Mutating a minibinder against a bacterial histidine kinase domain

The binder covers a helical surface on a bacterial protein containing a signal transduction histidine kinase dimerisation/phosphoacceptor domain. Small and aliphatic residues fill the middle of this surface, with asparagines and charged side chains around them. All structures and outcomes here are computed, with no affinity measurement behind them.

Target sequence: MARSFSVEDLLARRPMDESPERHALFHRLNNQLGIILAHAELLEAKVPDAMNRARAGQIVASALEAMTTAKEIRRATDSPAQSQ

Starting binder, 81 residues: SSEELQRLLRRLIEEVEAGGASSPEVRSLLRQIERLLRRMNREDPPAFFAEFVEAVVAAINELAKKGDAAALRRLAEVFDL

Predicted complex (target, then binder):
């Protein structure tokens, strides 16, 4: 026997957690990290000094980690039904 | 648009990895990517800051010119979401 759909099932599937404000903040953070990453990659590519080149590489790595963390935060807040 | 950008970036990375950094294909892809980014910024400014577009276009051009495909792959993560 097929299980009937309920209104609660339909509502639980909707992305109710993605408010315009949270969406805008996520995009803003991602853009800021993109600026940081772009400059750090250019520094790493252009700087002849090995120590400062390594510092730029550390900034690249940290920016990528921050972007990953931002994705995890978005997924944790966007869809509680999906995390269950 | 985002799907189109990711497709163009993937093609660019592949051409740079193959050693074609100076090829007409890479030059054409760079122009297409820049045009697309500037259009997206005009149509949806909250998604892209003007400073973001400026920085990323400059980085994409310089990294492709240097043949640094690994750096291009890292930078492309900005658009993966």
């Amino acid at each position: 026997m097929a299980r009937s759909f309920s209104v609660e099932d339909l509502l639980a599937r909707r992305p109710m957690d993605e408010s315009p404000e949270r969406h805008a903040l996520f995009h803003r953070l991602n853009n800021q990290l993109g600026i940081i990453l772009a400059h750090a990659e250019l520094l790493e590519a252009k700087v002849p000094d090995a120590m400062n080149r390594a510092r730029a590489g550390q900034i690249v790595a940290s920016a990528l980690e921050a972007m990953t963390t931002a994705k995890e935060i978005r997924r944790a807040t966007d869809s509680p039904a999906q995390s269950q | 648009s985002s799907e189109e950008l990711q497709r163009l970036l993937r093609r660019l990375i592949e051409e740079v990895e193959a050693g074609g950094a100076s090829s007409p294909e890479v030059r054409s892809l760079l122009r297409q990517i820049e045009r697309l980014l500037r259009r997206m910024n005009r149509e949806d400014p909250p998604a892209f800051f003007a400073e973001f577009v400026e920085a990323v276009v400059a980085a994409i051009n310089e990294l492709a010119k240097k043949g640094d495909a690994a750096a291009l792959r890292r930078l492309a993560e900005v658009f993966d979401l």

At the start, the binder's helix 3 runs along target G34, I35, A38 and L42, and the loop before it meets target N31. Helix 4 lies against target L37, L64 and M67. Each variant is made from, and compared with, the best design so far, called the parent. Mutations always refer to the binder.

1. F49S increases predicted affinity and is carried forward. In the loop before helix 3, the phenylalanine rests against target R28 and N31, whereas the serine makes a backbone hydrogen bond to N31. A small polar residue may let the loop settle against this polar patch more comfortably than an aromatic ring does.

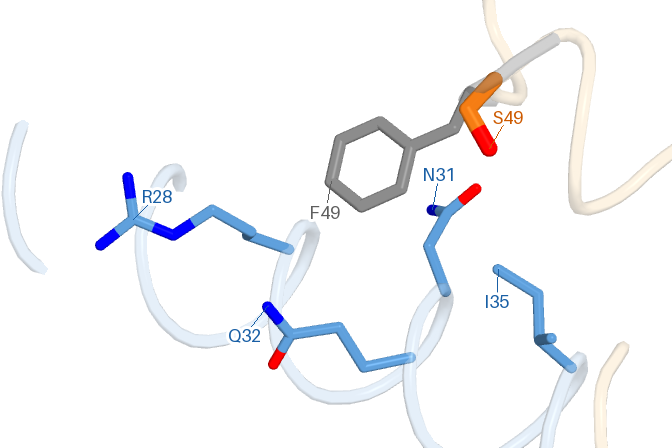
F49S near target R28, N31 and I35, with the old side chain in gray, the new one in orange and target residues in blue. Dashes in these pictures mark polar contacts in a single prediction; the text goes by what most predictions agree on, which may be fewer bonds.

2. F52I is strongly disfavored by the calculation and is dropped. The parent's ring, on helix 3, covers target N31, G34 and I35, while the variant has no reliable placement on the target. Glycine leaves an open spot on a helix surface, which a broad, flat ring probably fills better than a shorter, branched side chain.

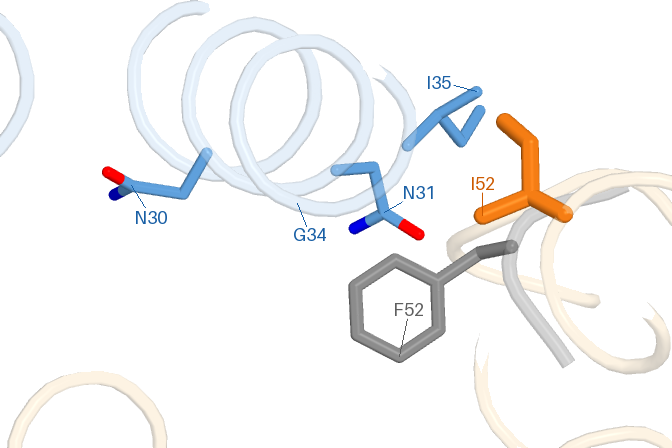
F52I laid onto the parent's pose, near target N31, G34 and I35.

3. A55Y comes out behind in the prediction, so alanine stays. This helix 3 alanine touches target I35 and H39, but tyrosine keeps only H39. Hydrogen bonds from binder K66 to the target A45 backbone and from the binder L81 backbone to target R74 also disappear. The ring may be too bulky for the space between the helices.

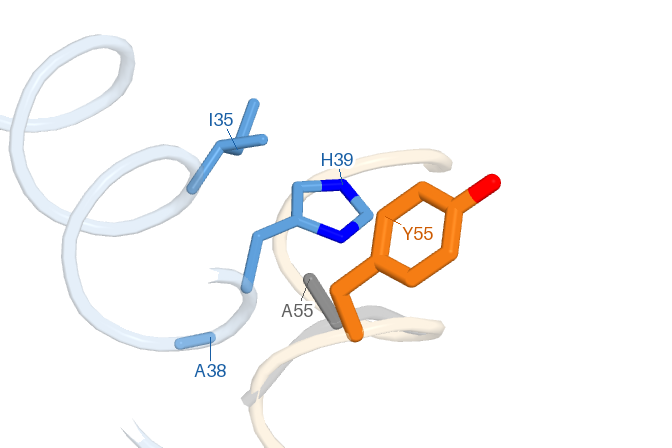
A55Y beside target I35, A38 and H39.

4. E62D is predicted to impair binding and is not kept. Further along helix 3, the glutamate lies against target L42 and K46. Aspartate has the same charge but reaches only L42, and the binder L81 bond to target R74 is lost too. Being a methylene shorter probably leaves the acid too far from the lysine.

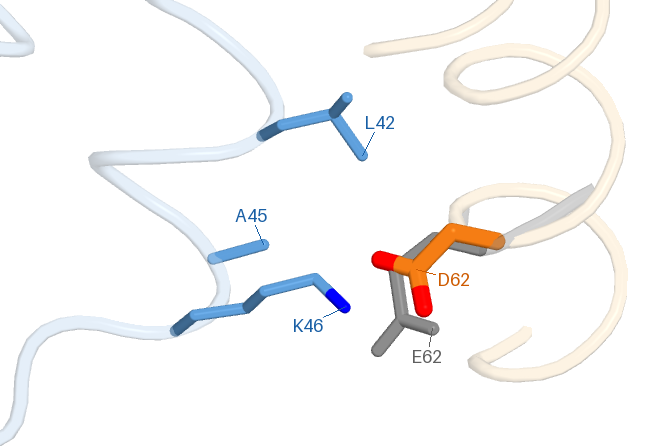
E62D with target L42, A45 and K46.

5. With F52Y, predicted affinity decreases, and the parent stands. Tyrosine covers the same target N31, G34 and I35 as phenylalanine. However, binder S49 loses its bond to N31, binder A55 leaves I35, and binder L81 no longer bonds to target R74. The added hydroxyl may be hard to accommodate in a close fit, nudging the rest of the binder.

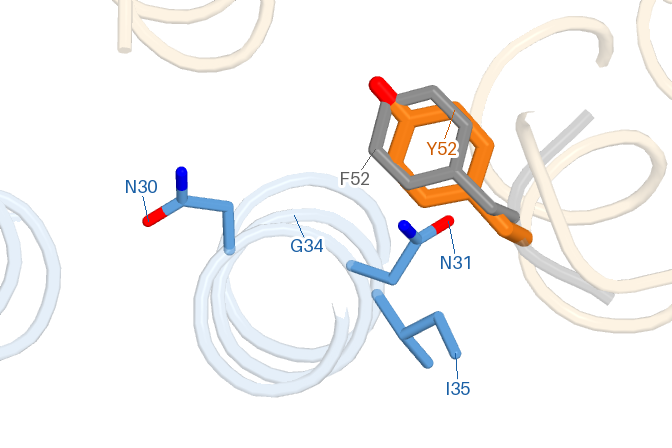
F52Y over target N31, G34 and I35.

6. L75F+E77K makes the binder much less likely to bind, by the model, and both helix 4 mutations are discarded. F75 keeps the leucine's contacts with target L37 and A38 and adds E41. K77 gives up the glutamate's contact with target L64 and only brushes target M67 and K71. Binder S49 and A55 lose their contacts as well. Crowding by the ring or a positive charge near K71 could be responsible, but the pair does not separate them.

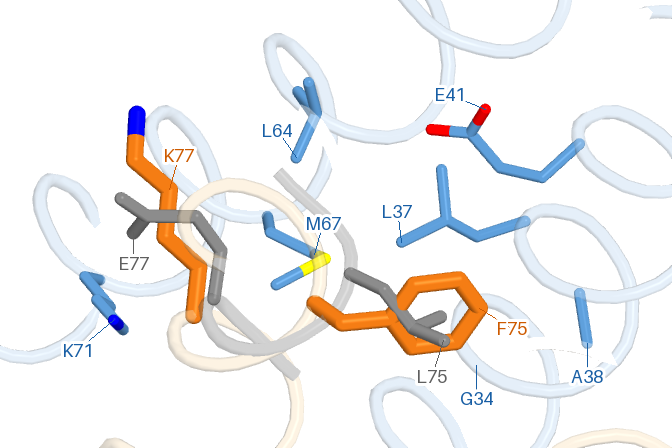
L75F+E77K among target L37, A38, E41, L64, M67 and K71.

7. E62Q lowers predicted affinity sharply and is set aside. The glutamine leaves target L42 and K46, instead touching target A45 and hydrogen bonding to the target E41 backbone. Binder K66 loses its own bond to A45. Taken with E62D, this suggests that the position needs both the length and the negative charge of glutamate next to K46.

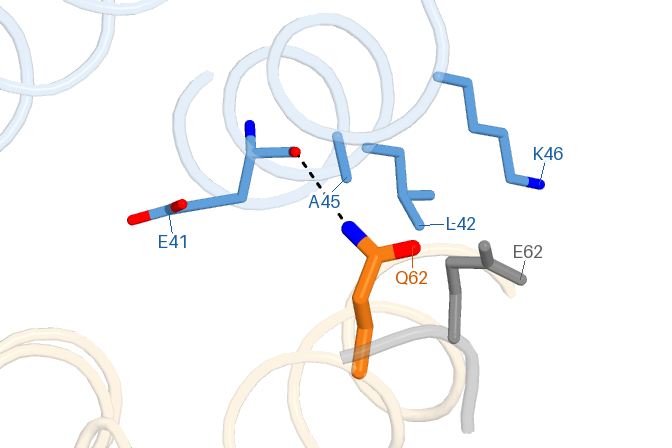
E62Q near target E41, L42, A45 and K46.

8. R74K leaves the prediction essentially unchanged, and arginine is retained. On helix 4, the arginine forms salt bridges with target E41 and E44 and leans on target L64. Lysine keeps only the L64 contact, while binder A55 slips off target I35 and binder L81 loses its hydrogen bond. These losses cost surprisingly little, so a long, positive side chain may suffice without steady salt bridges.

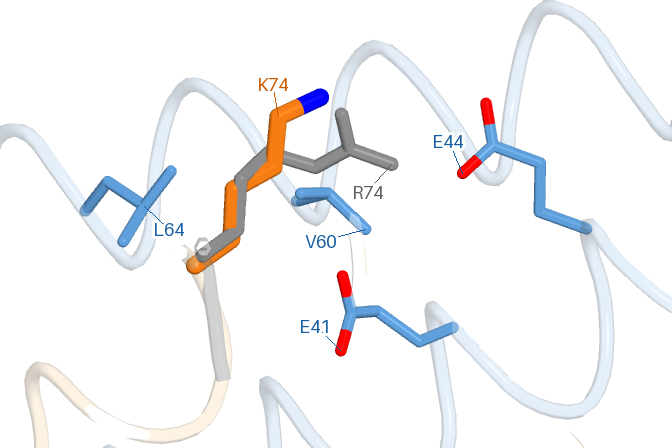
Binder R74K with target E41, E44, V60 and L64.

9. S49A falls far behind in the prediction, so serine remains. The parent's loop makes a backbone hydrogen bond to target N31 here, but with alanine the model cannot place the binder with confidence. Small size alone evidently does not account for the serine's advantage. Its hydroxyl may help shape the loop, though the contacts do not show how.

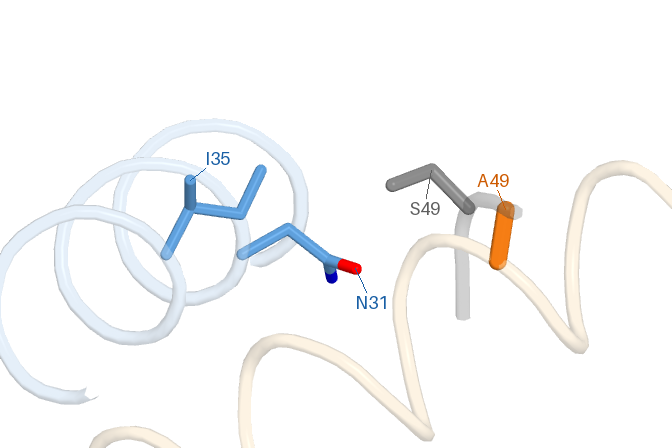
S49A laid onto the parent's pose, beside target N31 and I35.

10. R42E+D80S is about neutral in the calculation and is not adopted. Binder position 42, on helix 2, makes no lasting target contact with either charge. In the binder's tail, aspartate and serine at position 80 both just graze target K71. Neither side chain appears to contribute much to the interface in this parent.

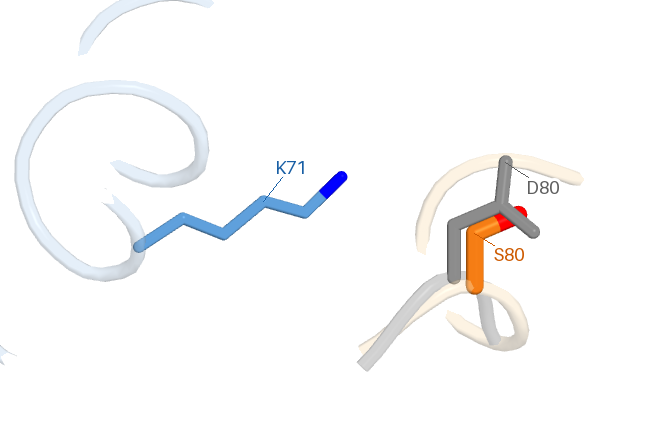
D80S next to target K71.

11. D68E+L81P is favored by the calculation, and both mutations enter the parent. In the loop between helices 3 and 4, D68 has no steady target contact, while the longer E68 just reaches target A45. At the C terminus, leucine's contact with target N30 and backbone bond to target R74 give way to light proline contacts with target K71, R74 and R75. Binder E62 now forms a salt bridge with target K46, and binder L63 meets target L42, although binder A55 leaves target H39 and binder K66 loses its bond to A45. The gain may come from this reseating of helix 3, but neither mutation can be credited alone.

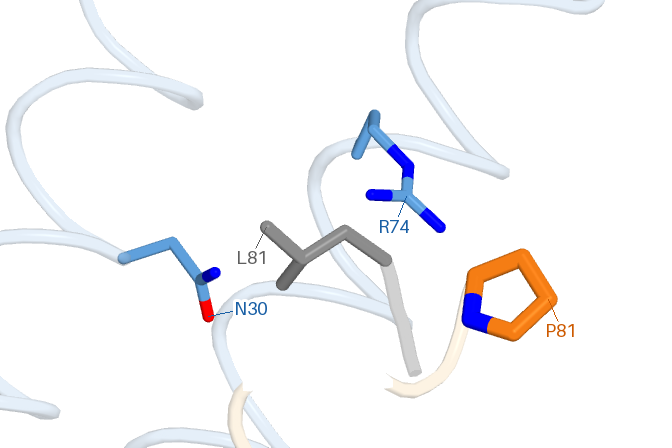
L81P near target N30 and R74.

12. F48S is predicted to impair binding severely and is rejected. The loop phenylalanine only skims target N31, yet with serine that contact goes and the binder takes a different pose. So light a contact hardly explains the result. The ring may instead support the loop or the binder's own fold.

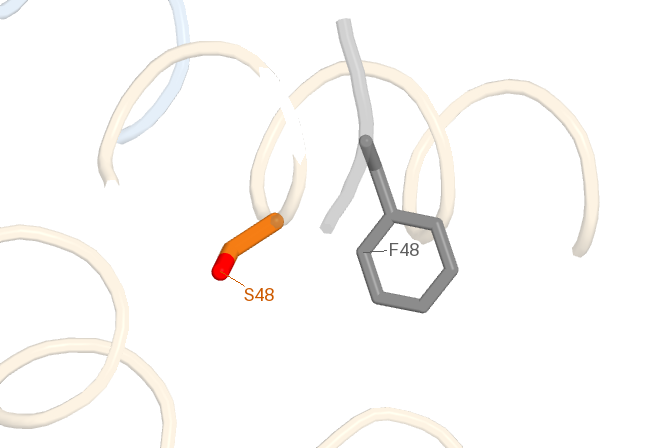
F48S with the old binder laid onto the new pose, where no target residue is close enough to be drawn.

13. V78A decreases predicted affinity, and valine stays. Near the end of helix 4, the valine sits against target G34 and M67 and makes a backbone hydrogen bond to target N30. Alanine loses the bond and is left with faint contact to G34 and M67. Binder P81 gains a backbone bond to target R74, which apparently does not make up for the missing hydrophobic bulk.

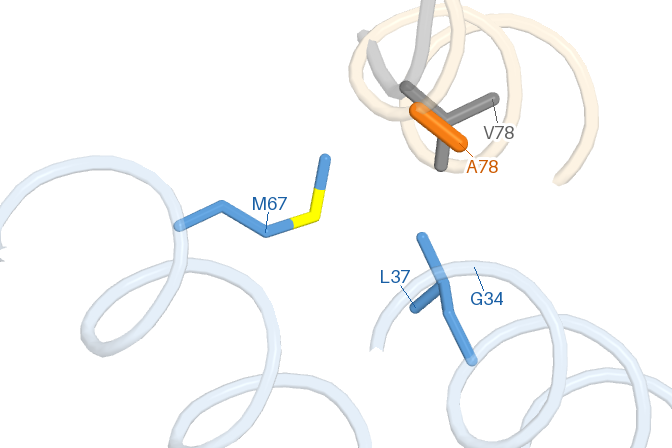
V78A facing target G34, L37 and M67.

14. S49T+L75N is heavily disfavored in the prediction, and neither mutation is kept. In the parent, S49 bonds to target N31 and L75 nestles against target L37 and A38, while the variant has no dependable pose. Threonine adds a branch to a sensitive loop, and asparagine puts a polar amide on a hydrophobic patch. Either or both could be the cause.

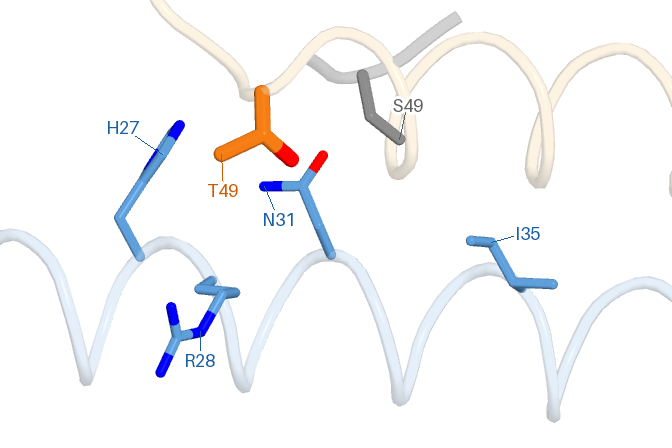
S49T laid onto the parent's pose, near target H27, R28, N31 and I35.

15. P46V is predicted to improve binding and joins the parent. The proline, in the loop before helix 3, has no steady target contact. Valine lies against target A24 and H27 and makes a backbone hydrogen bond to target N31. Binder A47 now rests on H27 and switches its backbone bond from H27 to N31, and the binder D80 backbone bonds to target K71. Replacing proline frees a backbone NH and loosens the loop's geometry, which plausibly lets it follow the target helix further.

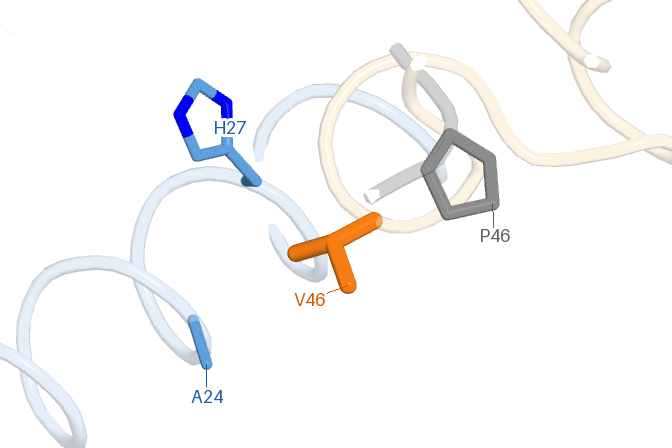
P46V with the old binder laid onto the new pose, beside target A24 and H27.

16. F48Y+K66A neither raises nor lowers predicted affinity appreciably, so the parent is unchanged. Tyrosine skims target N31 just as phenylalanine does. At the end of helix 3, alanine gives up the lysine's contact with target K46. Unless the effects cancel, that contact between like charges is dispensable, and position 48 tolerates another aromatic ring.

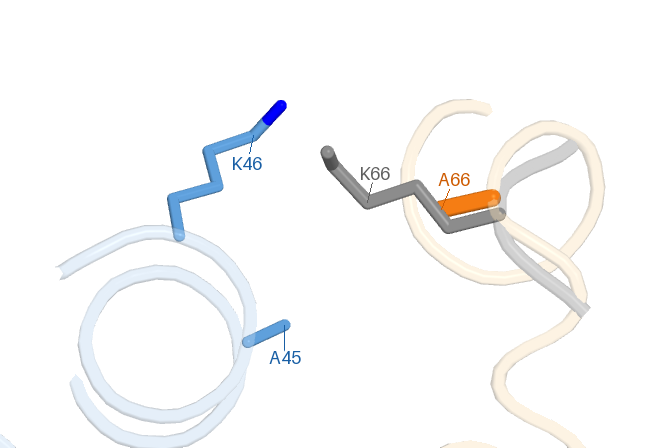
K66A near target A45 and K46.

17. R74H+E77Y comes out far behind in the prediction and is not taken forward. In the parent, binder R74 makes salt bridges with target E41 and E44, and both mutated residues touch target L64. The variant cannot be placed reliably. Histidine is shorter and mostly uncharged, and tyrosine swaps an acid for a bulky ring, but their separate effects are unknown.

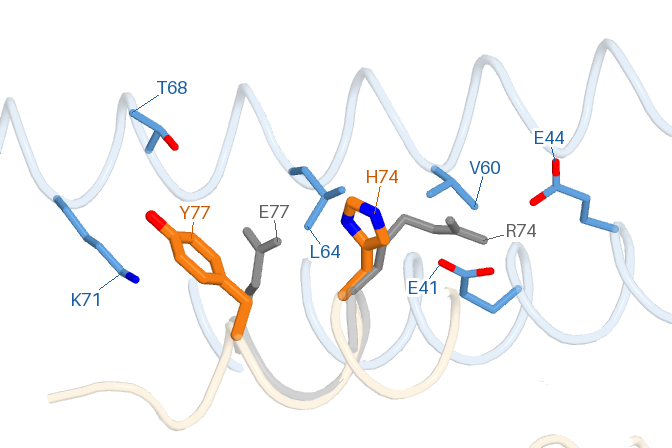
R74H+E77Y laid onto the parent's pose, near target E41, E44, L64 and K71.

The best design is variant 15, which carries P46V+F49S+D68E+L81P. It comes out far ahead of the starting binder in the prediction, with a confidently modelled interface.

Final binder: SSEELQRLLRRLIEEVEAGGASSPEVRSLLRQIERLLRRMNREDPVAFSAEFVEAVVAAINELAKKGEAAALRRLAEVFDP

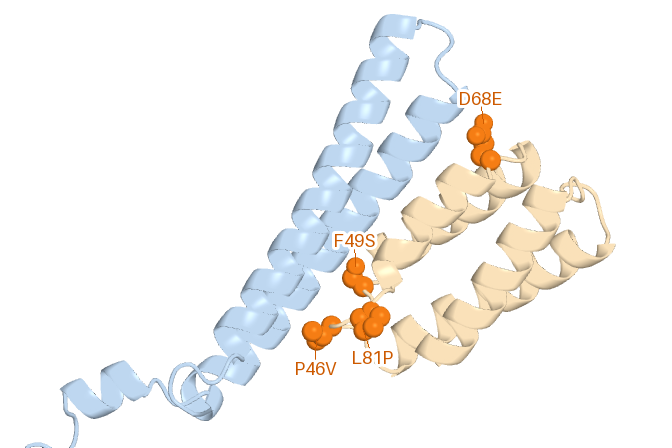
The whole final complex, with the target in pale blue, the binder in pale orange and side chains that differ from the start as orange spheres.

Against this target, the predictions favor a binder loop that offers backbone hydrogen bonds to target N31 from positions 46, 47 and 49. They prefer valine to proline at 46, beside target A24 and H27, and serine to phenylalanine or alanine at 49. An aromatic ring at 48 appears important despite its slight contact.

In the middle of the interface, the predictions favor closely fitted hydrophobic side chains: binder F52 over target G34 and I35, a small A55 beside I35, and V78 against target M67. Binder A59, L63 and L75 complete the cover of target L37, A38 and L42, though none is tested alone. At the rim, the model prefers a full-length glutamate at 62 for target K46, and accepts arginine or lysine at 74 near target E41 and E44. E68 and P81 are favored as a pair.

The calculations argue against isoleucine or tyrosine at 52, a large ring at 55, a shorter or neutral residue at 62, serine at 48 and alanine at 78. Every variant that alters binder L75 or E77 is also strongly disfavored, although always with a second mutation present.